The target, an ABM domain-containing protein from Alphaproteobacteria (possibly just one domain of it): MPVALLITFETSQADHILTQLRAYKEREFDRNPPRGFLRSSVEESAGKVVFRSEWENDDALEYVRDSAPFEACLDLCDIYADDRKDEKIEI

The starting binder, a nanobody: QLQLVESGGGLVQAGGSLRLSCTASGSSYLMGWFRQGPGKEREFVASIFIESGRIYYVDSVKGRFTISRDNAKNTLYLQMNSLKSEDTAVYYCAAHTRSGNYSYKHWGKGTRVTVSS

This is the structural model for those sequences.
């Protein structure tokens, strides 16, 4: 069952979050996509930054989600966020 | 509802040291320090993730500032050594709480640090 993870940050410091997410996406998804990775996007709109990733199944997503690079990226985003919401969606 | 109270600010000569404290009224998963200098935007200084112990610093304070936490006292510290005039700012404690799928940032009122030359 394919799944998507949406992480939405509300922030007054979007540039810092965008920098971290775009670098992570390029380094970890675009160059050497993980097993089961489908696609991802980073978008800013209306004072929010949305990081979306899509996966073949839940196990593929959770393996990456538990990885040190992913956690470090989200740590750096959390530092600059006012609020954060995480959503996992079957697609 | 989370309350954060900073202390330890003051006037110090360049090259000196100060230790800031921040006491939280409740639990959080991420605590940190930000600062705002005269006419500048608020900038990140240092943070600690409570469960993992992961620590982050802005480059300009690495090697000079040390963040730490006393879990028994629910208190965050910032040891500031080798202070420079550019460290002059109001220092704010921040903490993040989680409720369900949501995380929220809370701020203290700040403590003033003035570094004279």
């Amino acid at each position: 069952m394919p799944v998507a993870l949406l992480i939405t940050f509300e922030t007054s410091q979007a540039d810092h979050i965008l920098t971290q997410l775009r670098a992570y996406k390029e380094r970890e998804f675009d160059r050497n996509p993980p097993r089961g990775f489908l696609r991802s996007s980073v978008e800013e709109s209306a004072g929010k930054v949305v990081f979306r990733s899509e996966w073949e199944n839940d196990d593929a997503l959770e393996y990456v989600r538990d990885s040190a690079p992913f956690e470090a990226c989200l740590d750096l985003c959390d530092i600059y966020a006012d609020d954060r919401k995480d959503e996992k969606i079957e697609i | 509802q989370l309350q954060l109270v900073e202390s330890g600010g003051g006037l110090v000569q360049a090259g000196g040291s100060l230790r800031l404290s921040c006491t939280a009224s409740g639990s959080s998963y991420l605590m940190g320090w930000f600062r705002q200098g005269p006419g500048k935007e608020r900038e990140f200084v240092a943070s600690i993730f409570i469960e993992s112990g992961r620590i982050y610093y802005v480059d300009s304070v690495k090697g000079r500032f040390t963040i730490s936490r006393d879990n028994a006292k629910n208190t965050l510290y910032l040891q500031m050594n080798s202070l420079k005039s550019e460290d002059t700012a109001v220092y704010y404690c921040a903490a993040h709480t989680r409720s369900g799928n949501y995380s929220y940032k809370h701020w203290g009122k700040g403590t003033r640090v003035t570094v004279s030359s």

The site combined an acidic helix, carrying target D75, L76, D78, I79 and Y80, with a strand running from target D82 to E87. The binder gathered F34, F44, S47 and Y56 around target I79, and its R54 formed a salt bridge with target D75. In the binder's CDR3 loop, N101, S103 and K105 paired backbone to backbone with target D86, R84 and D82.

Residues are numbered sequentially along each chain, not by an antibody scheme. Every structure and outcome here was computed, and none was measured. The starting design served as the first lead.

## Round 1: positions 54 and 96

The replacements R to Y at position 54 and H to Q at position 96 were together strongly disfavored by the calculation. Binder R54, in CDR2, had paired with target D75, while H96, at the base of CDR3, had grazed target D78, I79 and A81. The variant could not be placed reliably on the target, and the loss could not be assigned to either change.

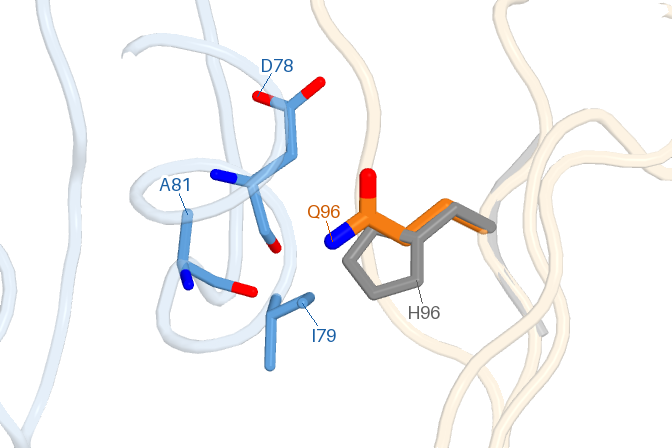
H to Q at position 96, overlaid on the earlier pose, with the old side chain in gray, the new one in orange and target D78, I79 and A81 in blue. These views use one predicted model apiece and draw its polar contacts as dashes; only those that persist from model to model count as bonds in the text.

## Round 2: positions 29 and 54

With Y to F at position 29 and R to Y at position 54, the modelled interaction got weaker than in the starting design. Binder position 29 only brushed target D78 with either ring. At position 54, the salt bridge to target D75 gave way to a marginal contact, so losing the positive charge was the likelier cause.

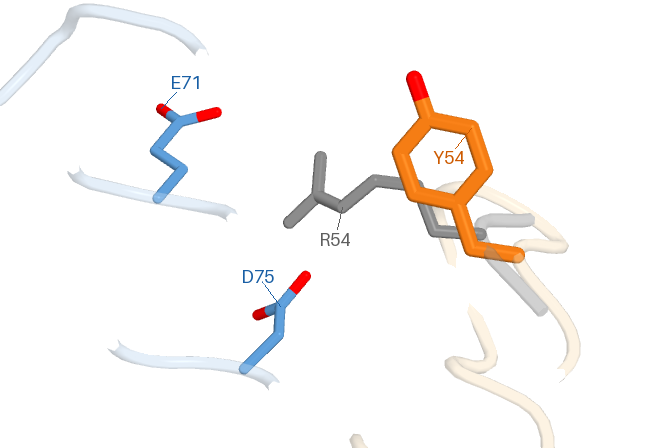
R to Y at position 54, with target E71 and D75.

## Round 3: position 29

On its own, Y to F at position 29 came out ahead in the prediction and became the current lead. This CDR1 residue grazed target D78 with or without its hydroxyl, so the contacts did not explain the gain. The result did, however, pin the previous round's loss on tyrosine at binder position 54.

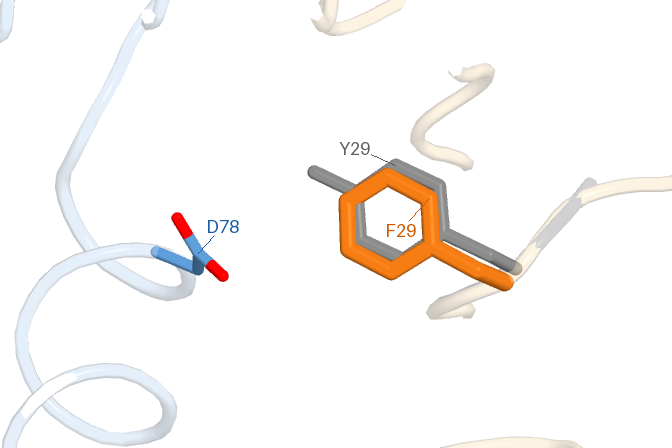
Y to F at position 29, with target D78.

## Round 4: positions 56 and 103

Combining Y to A at position 56 with S to M at position 103 was computed to be highly unfavorable. Binder Y56 had rested against target L76 and I79, whereas alanine hardly reached I79. Binder M103 kept the backbone pairing and added contacts with target D78, A81, D83 and R84. Lost aromatic packing, a crowded methionine or both could have been responsible.

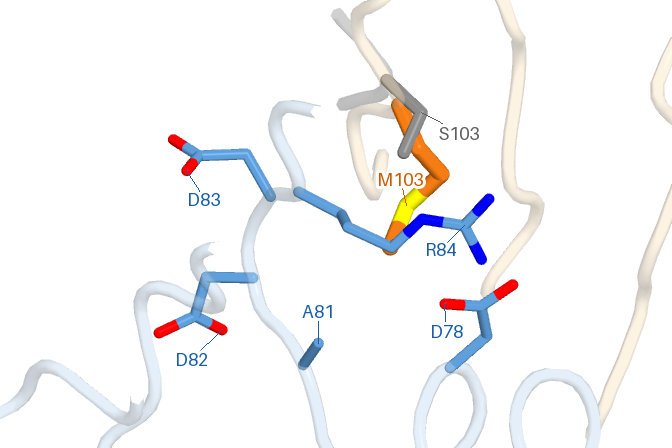
S to M at position 103, with target D78 and A81 through R84.

## Round 5: position 103

The replacement S to D at position 103 came out behind the current lead in the prediction. The backbone hydrogen bond to target R84 survived, and the aspartate leaned against that residue. It also brought a negative charge close to target D78, and the repulsion probably outweighed the added contact.

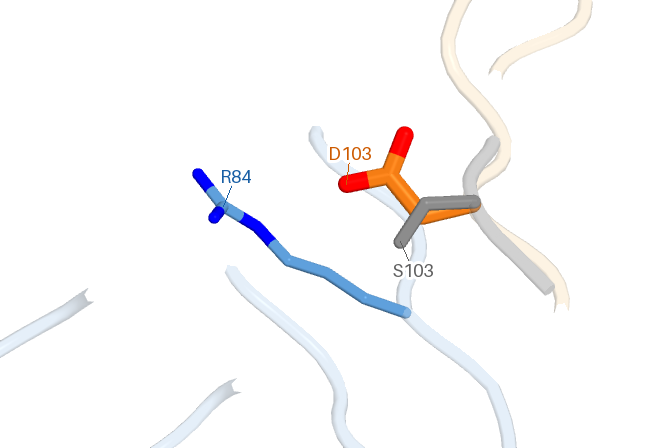
S to D at position 103, with target R84.

## Round 6: position 96

The modelled interaction got much weaker with H to P at position 96. Histidine had only skimmed target D78, I79 and A81, yet the proline variant had no dependable placement. Proline restricts the backbone and lacks an amide hydrogen, so it may have distorted the base of the loop that pairs with the target strand.

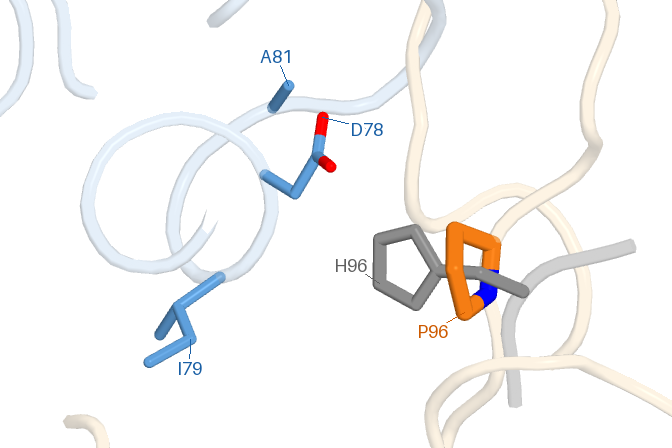
H to P at position 96, overlaid on the earlier pose, with target D78, I79 and A81.

## Round 7: position 103

The calculation disfavored S to A at position 103. Alanine preserved the backbone bond to target R84. Elsewhere, binder H96 gained hydrogen bonds to the backbone of target D78 and A81, and binder R98 no longer sat near the like charge of target R84. These apparently helpful shifts left the loss unexplained, though the serine hydroxyl may have supported the loop's shape.

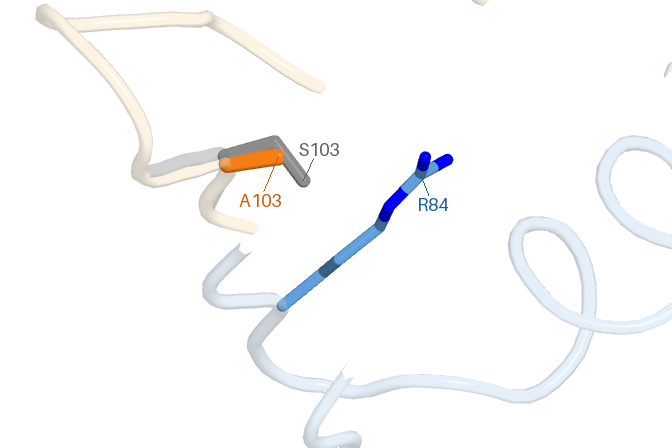
S to A at position 103, with target R84.

## Round 8: positions 54 and 101

A variant with R to K at position 54 and N to L at position 101 fell far behind in the prediction. Binder K54 still made a salt bridge with target D75. Binder L101 kept the backbone pairing with target D86 but lost asparagine's additional hydrogen bond to that backbone. The missing bond was a plausible cause, although lysine's different reach could also have mattered.

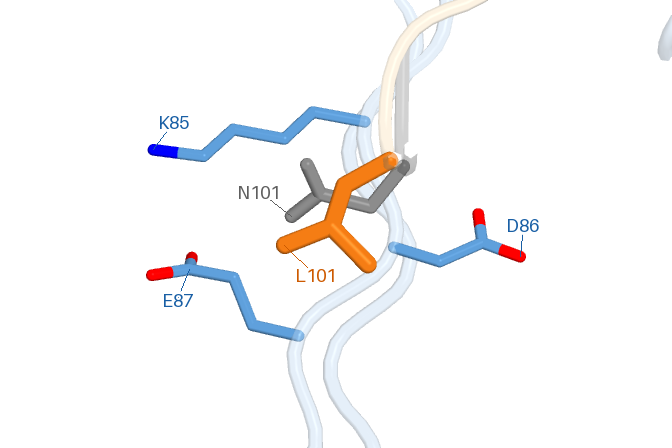
N to L at position 101, with target K85, D86 and E87.

## Round 9: position 103

Changing S to I at position 103 was heavily disfavored by the calculation. Isoleucine retained the backbone bond to target R84 and pressed against that residue, but binder K105 lost a hydrogen bond to the backbone of target A81. A bulky, branched side chain may have nudged the neighboring part of CDR3 out of place.

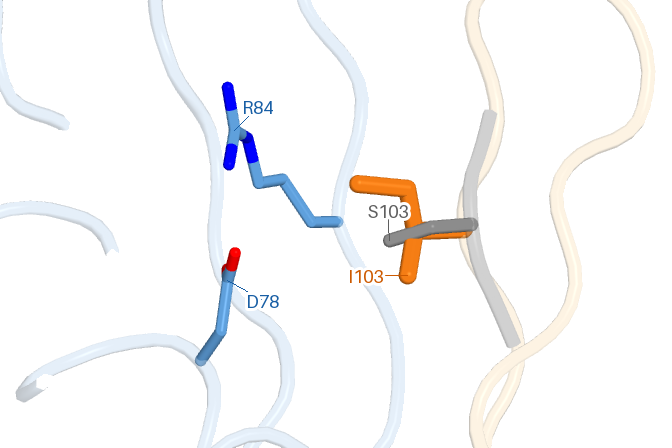
S to I at position 103, with target D78 and R84.

## Round 10: position 103

The replacement S to T at position 103 made the modelled interaction far weaker. Like isoleucine, threonine kept the backbone bond and added contact with target R84, while binder K105 lost its bond to target A81. Binder Y104 also stopped packing against target D83. Keeping a hydroxyl was not enough, which suggested that branching close to the backbone fitted poorly here.

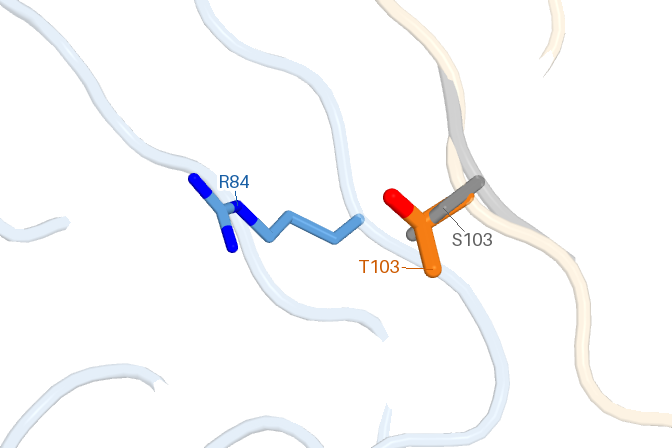
S to T at position 103, with target R84.

## Round 11: positions 102 and 104

Together, Y to K at position 102 and Y to K at position 104 were computed to be favorable, and both joined F29 in the current lead. Binder Y102 had hydrogen-bonded to target K85; lysine kept the packing there, lost the bond and brought like charges together. Binder Y104 had lain against target D83, whereas K104 only brushed target D82 and D83.

These contacts did not account for the gain. Extra positive charge may have suited the generally acidic site, but neither lysine was tested alone.

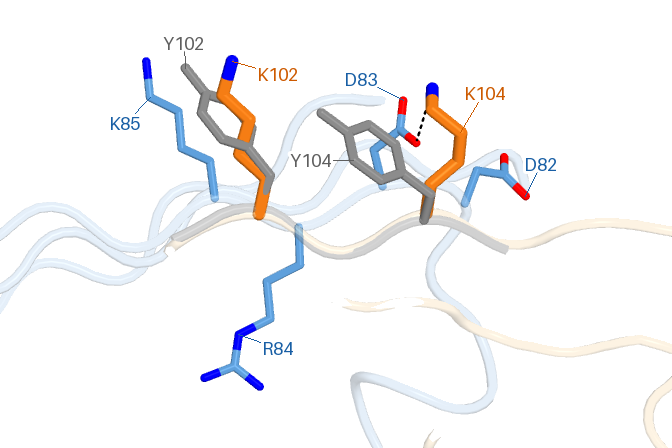
Y to K at positions 102 and 104, with target D82, D83, R84 and K85.

## Round 12: position 49

In the prediction, F to Y at position 49 trailed the new lead. Binder F49 had lain across target D75, D78 and I79. Tyrosine added hydrogen bonds to target D75 and D78 but stayed packed only against D75, and binder L30 also lost its packing with target I79. The new polar bonds apparently did not repay the lost hydrophobic contact.

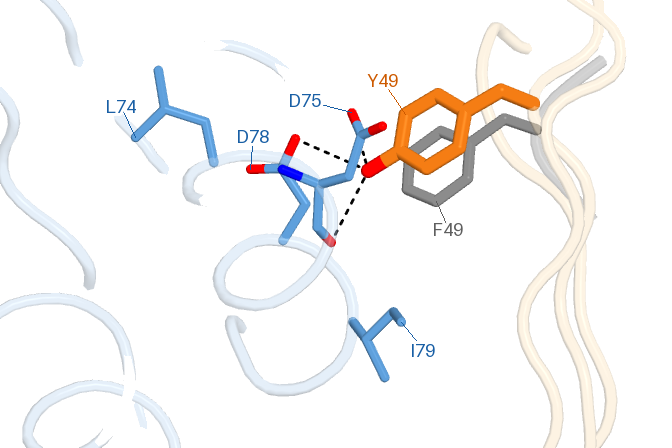
F to Y at position 49, with target L74, D75, D78 and I79.

## Round 13: position 30

The modelled interaction was essentially unchanged by L to M at position 30, and the current lead kept leucine. Binder L30 had contacted target D78 and I79, while methionine held only I79. A similarly hydrophobic side chain seemed able to do much the same job.

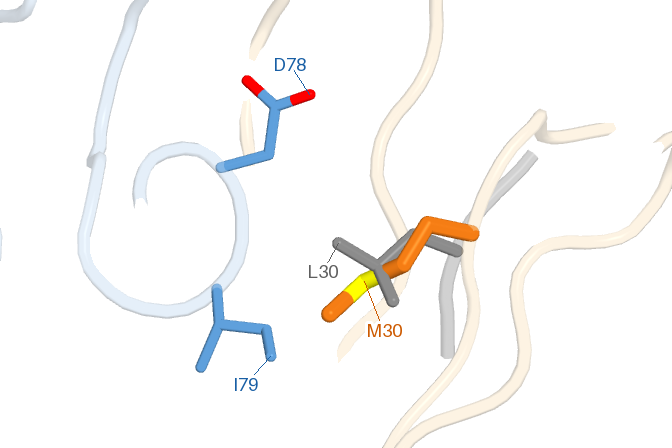
L to M at position 30, with target D78 and I79.

## Round 14: position 96

The calculation favored H to N at position 96, which was carried into the current lead. Where histidine had made only glancing contacts, the smaller asparagine hydrogen-bonded to the backbone of target D78. Binder K105 gained a bond to the same backbone, while binder R42 lost one to target Q13.

Better anchoring at the end of the target helix was a reasonable explanation. The bond from position 96 was probably not the whole story, since binder H96 had also made it in several variants that did not advance.

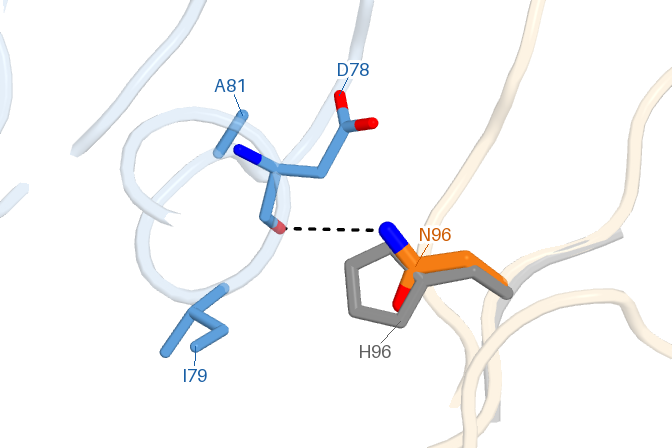
H to N at position 96, with target D78, I79 and A81.

## Round 15: position 102

Going from K to G at position 102 was computed to be unfavorable. Glycine removed the like-charge pairing with target K85 but also the packing, leaving faint contact with target R84 and K85. Next door, binder N101 lost its additional bond to the backbone of target D86. A full side chain may have helped steady this stretch of the loop.

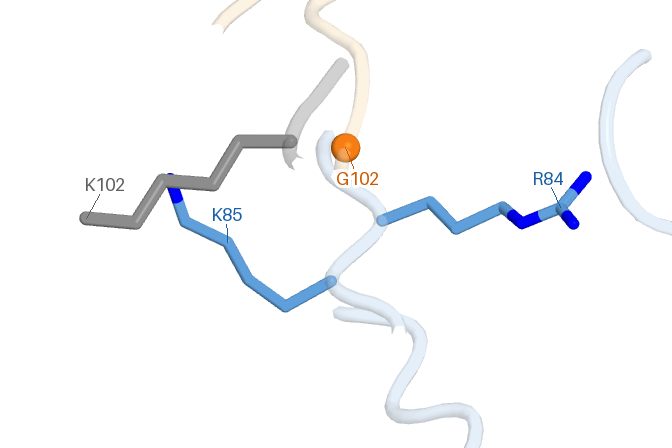
K to G at position 102, with target R84 and K85.

## Round 16: positions 96 and 105

With N to H at position 96 and K to D at position 105, the design came out far behind in the prediction. Binder N96 had bonded to the backbone of target D78, and binder K105 to those of target D78, I79 and D82. No trustworthy arrangement emerged for the variant. Histidine had been tolerated in earlier leads, so suspicion fell on placing aspartate beside acidic residues and backbone carbonyls, though that change was not isolated.

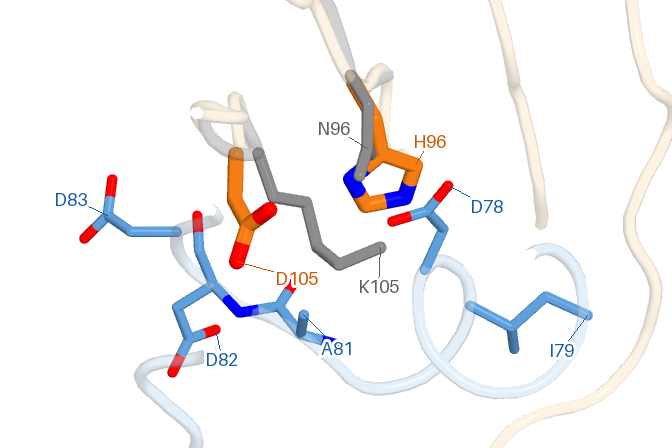
N to H at position 96 and K to D at position 105, overlaid on the earlier pose, with target D78, I79 and A81 through D83.

## Round 17: position 51

The replacement E to D at position 51 finished about level in the prediction and was not kept. Neither side chain made a lasting contact with the target, which probably explained why shortening this CDR2 residue mattered so little.

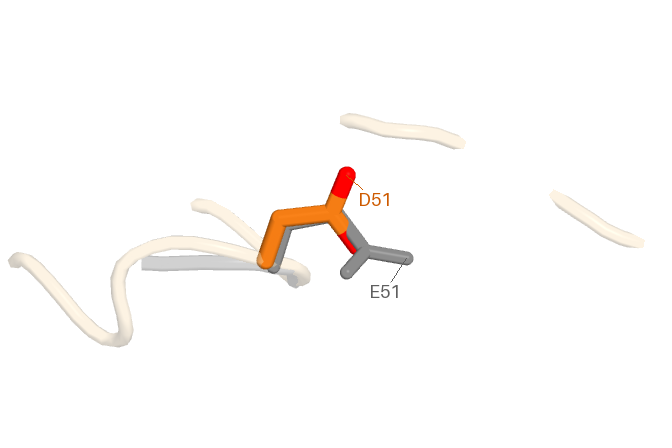
E to D at position 51, with no target residue near enough to be drawn.

## Round 18: positions 54 and 96

Pairing R to W at position 54 with N to K at position 96 sharply weakened the modelled interaction. The old side chains had supplied the salt bridge to target D75 and a hydrogen bond to the backbone of target D78. The variant's placement was too uncertain to read new contacts. Tryptophan cannot form a salt bridge and lysine may have been too long, so either could have contributed.

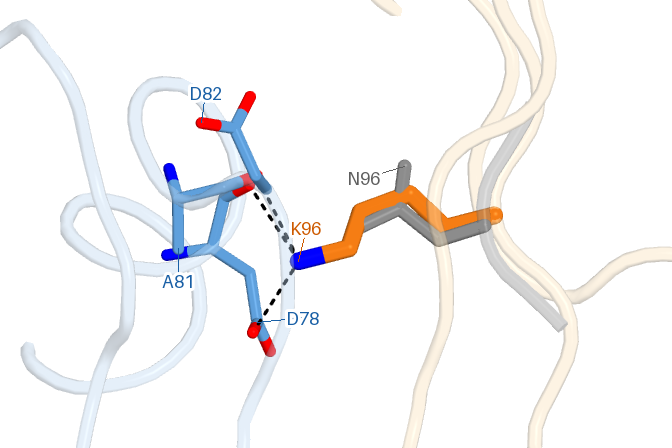
N to K at position 96, with target D78, A81 and D82.

## Round 19: position 101

Changing N to Y at position 101 was disfavored by the calculation. Tyrosine maintained the backbone pairing with target D86 but lost asparagine's additional hydrogen bond there, just as leucine had. Both results suggested that the small amide was useful for gripping the target strand.

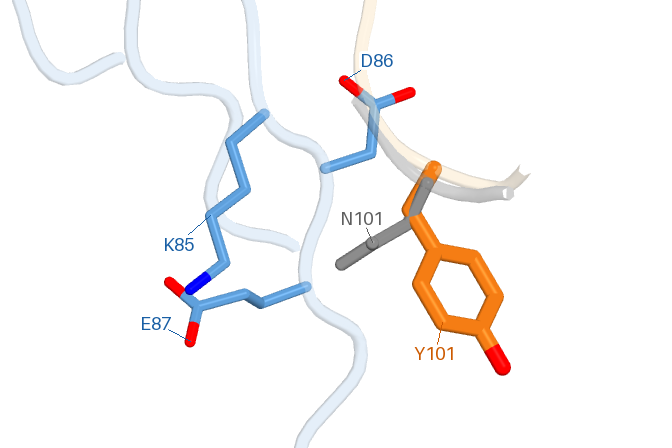
N to Y at position 101, with target K85, D86 and E87.

## The final design

The best design overall came from round 14: QLQLVESGGGLVQAGGSLRLSCTASGSSFLMGWFRQGPGKEREFVASIFIESGRIYYVDSVKGRFTISRDNAKNTLYLQMNSLKSEDTAVYYCAANTRSGNKSKKHWGKGTRVTVSS

It carried Y to F at position 29, H to N at position 96, and Y to K at positions 102 and 104. It came out far ahead of the start in the prediction, with a confidently modelled interface.

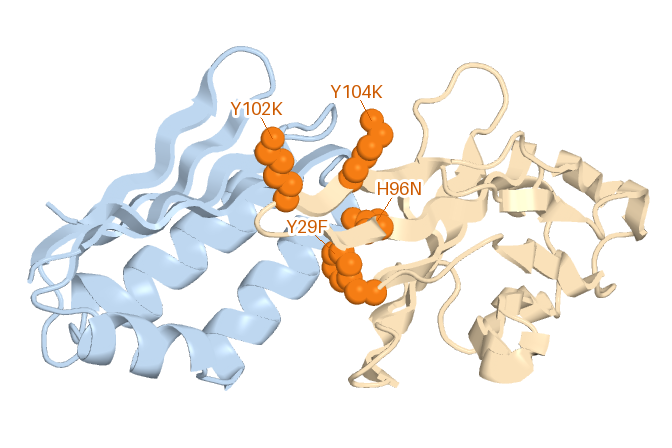
The whole final complex, with the target in pale blue, the binder in pale orange and the side chains that differ from the start as orange spheres.

## What this target wants

Along the helix, the predictions favor hydrophobic cover for target I79, supplied by binder L30, F34, F44, F49 and Y56. They also favor arginine at binder position 54 opposite target D75, and asparagine at 96 and lysine at 105 to bond with the backbone at the helix's end. Phenylalanine is preferred to tyrosine at binder positions 29 and 49, while 30 and 51 tolerate the conservative changes tried.

Along the strand, they favor backbone pairing through binder positions 101, 103 and 105, with asparagine at 101 and a small, unbranched serine at 103. Lysines at 102 and 104 are favored as a pair.

The predictions argue against aromatic residues at binder positions 54 and 101, proline at 96, glycine at 102 and every tested substitute for S103. Less directly, they warn against removing the ring at 56 or putting a negative charge at 105. Added contacts alone are a poor guide, since several variants gained them and still fell behind in the calculation.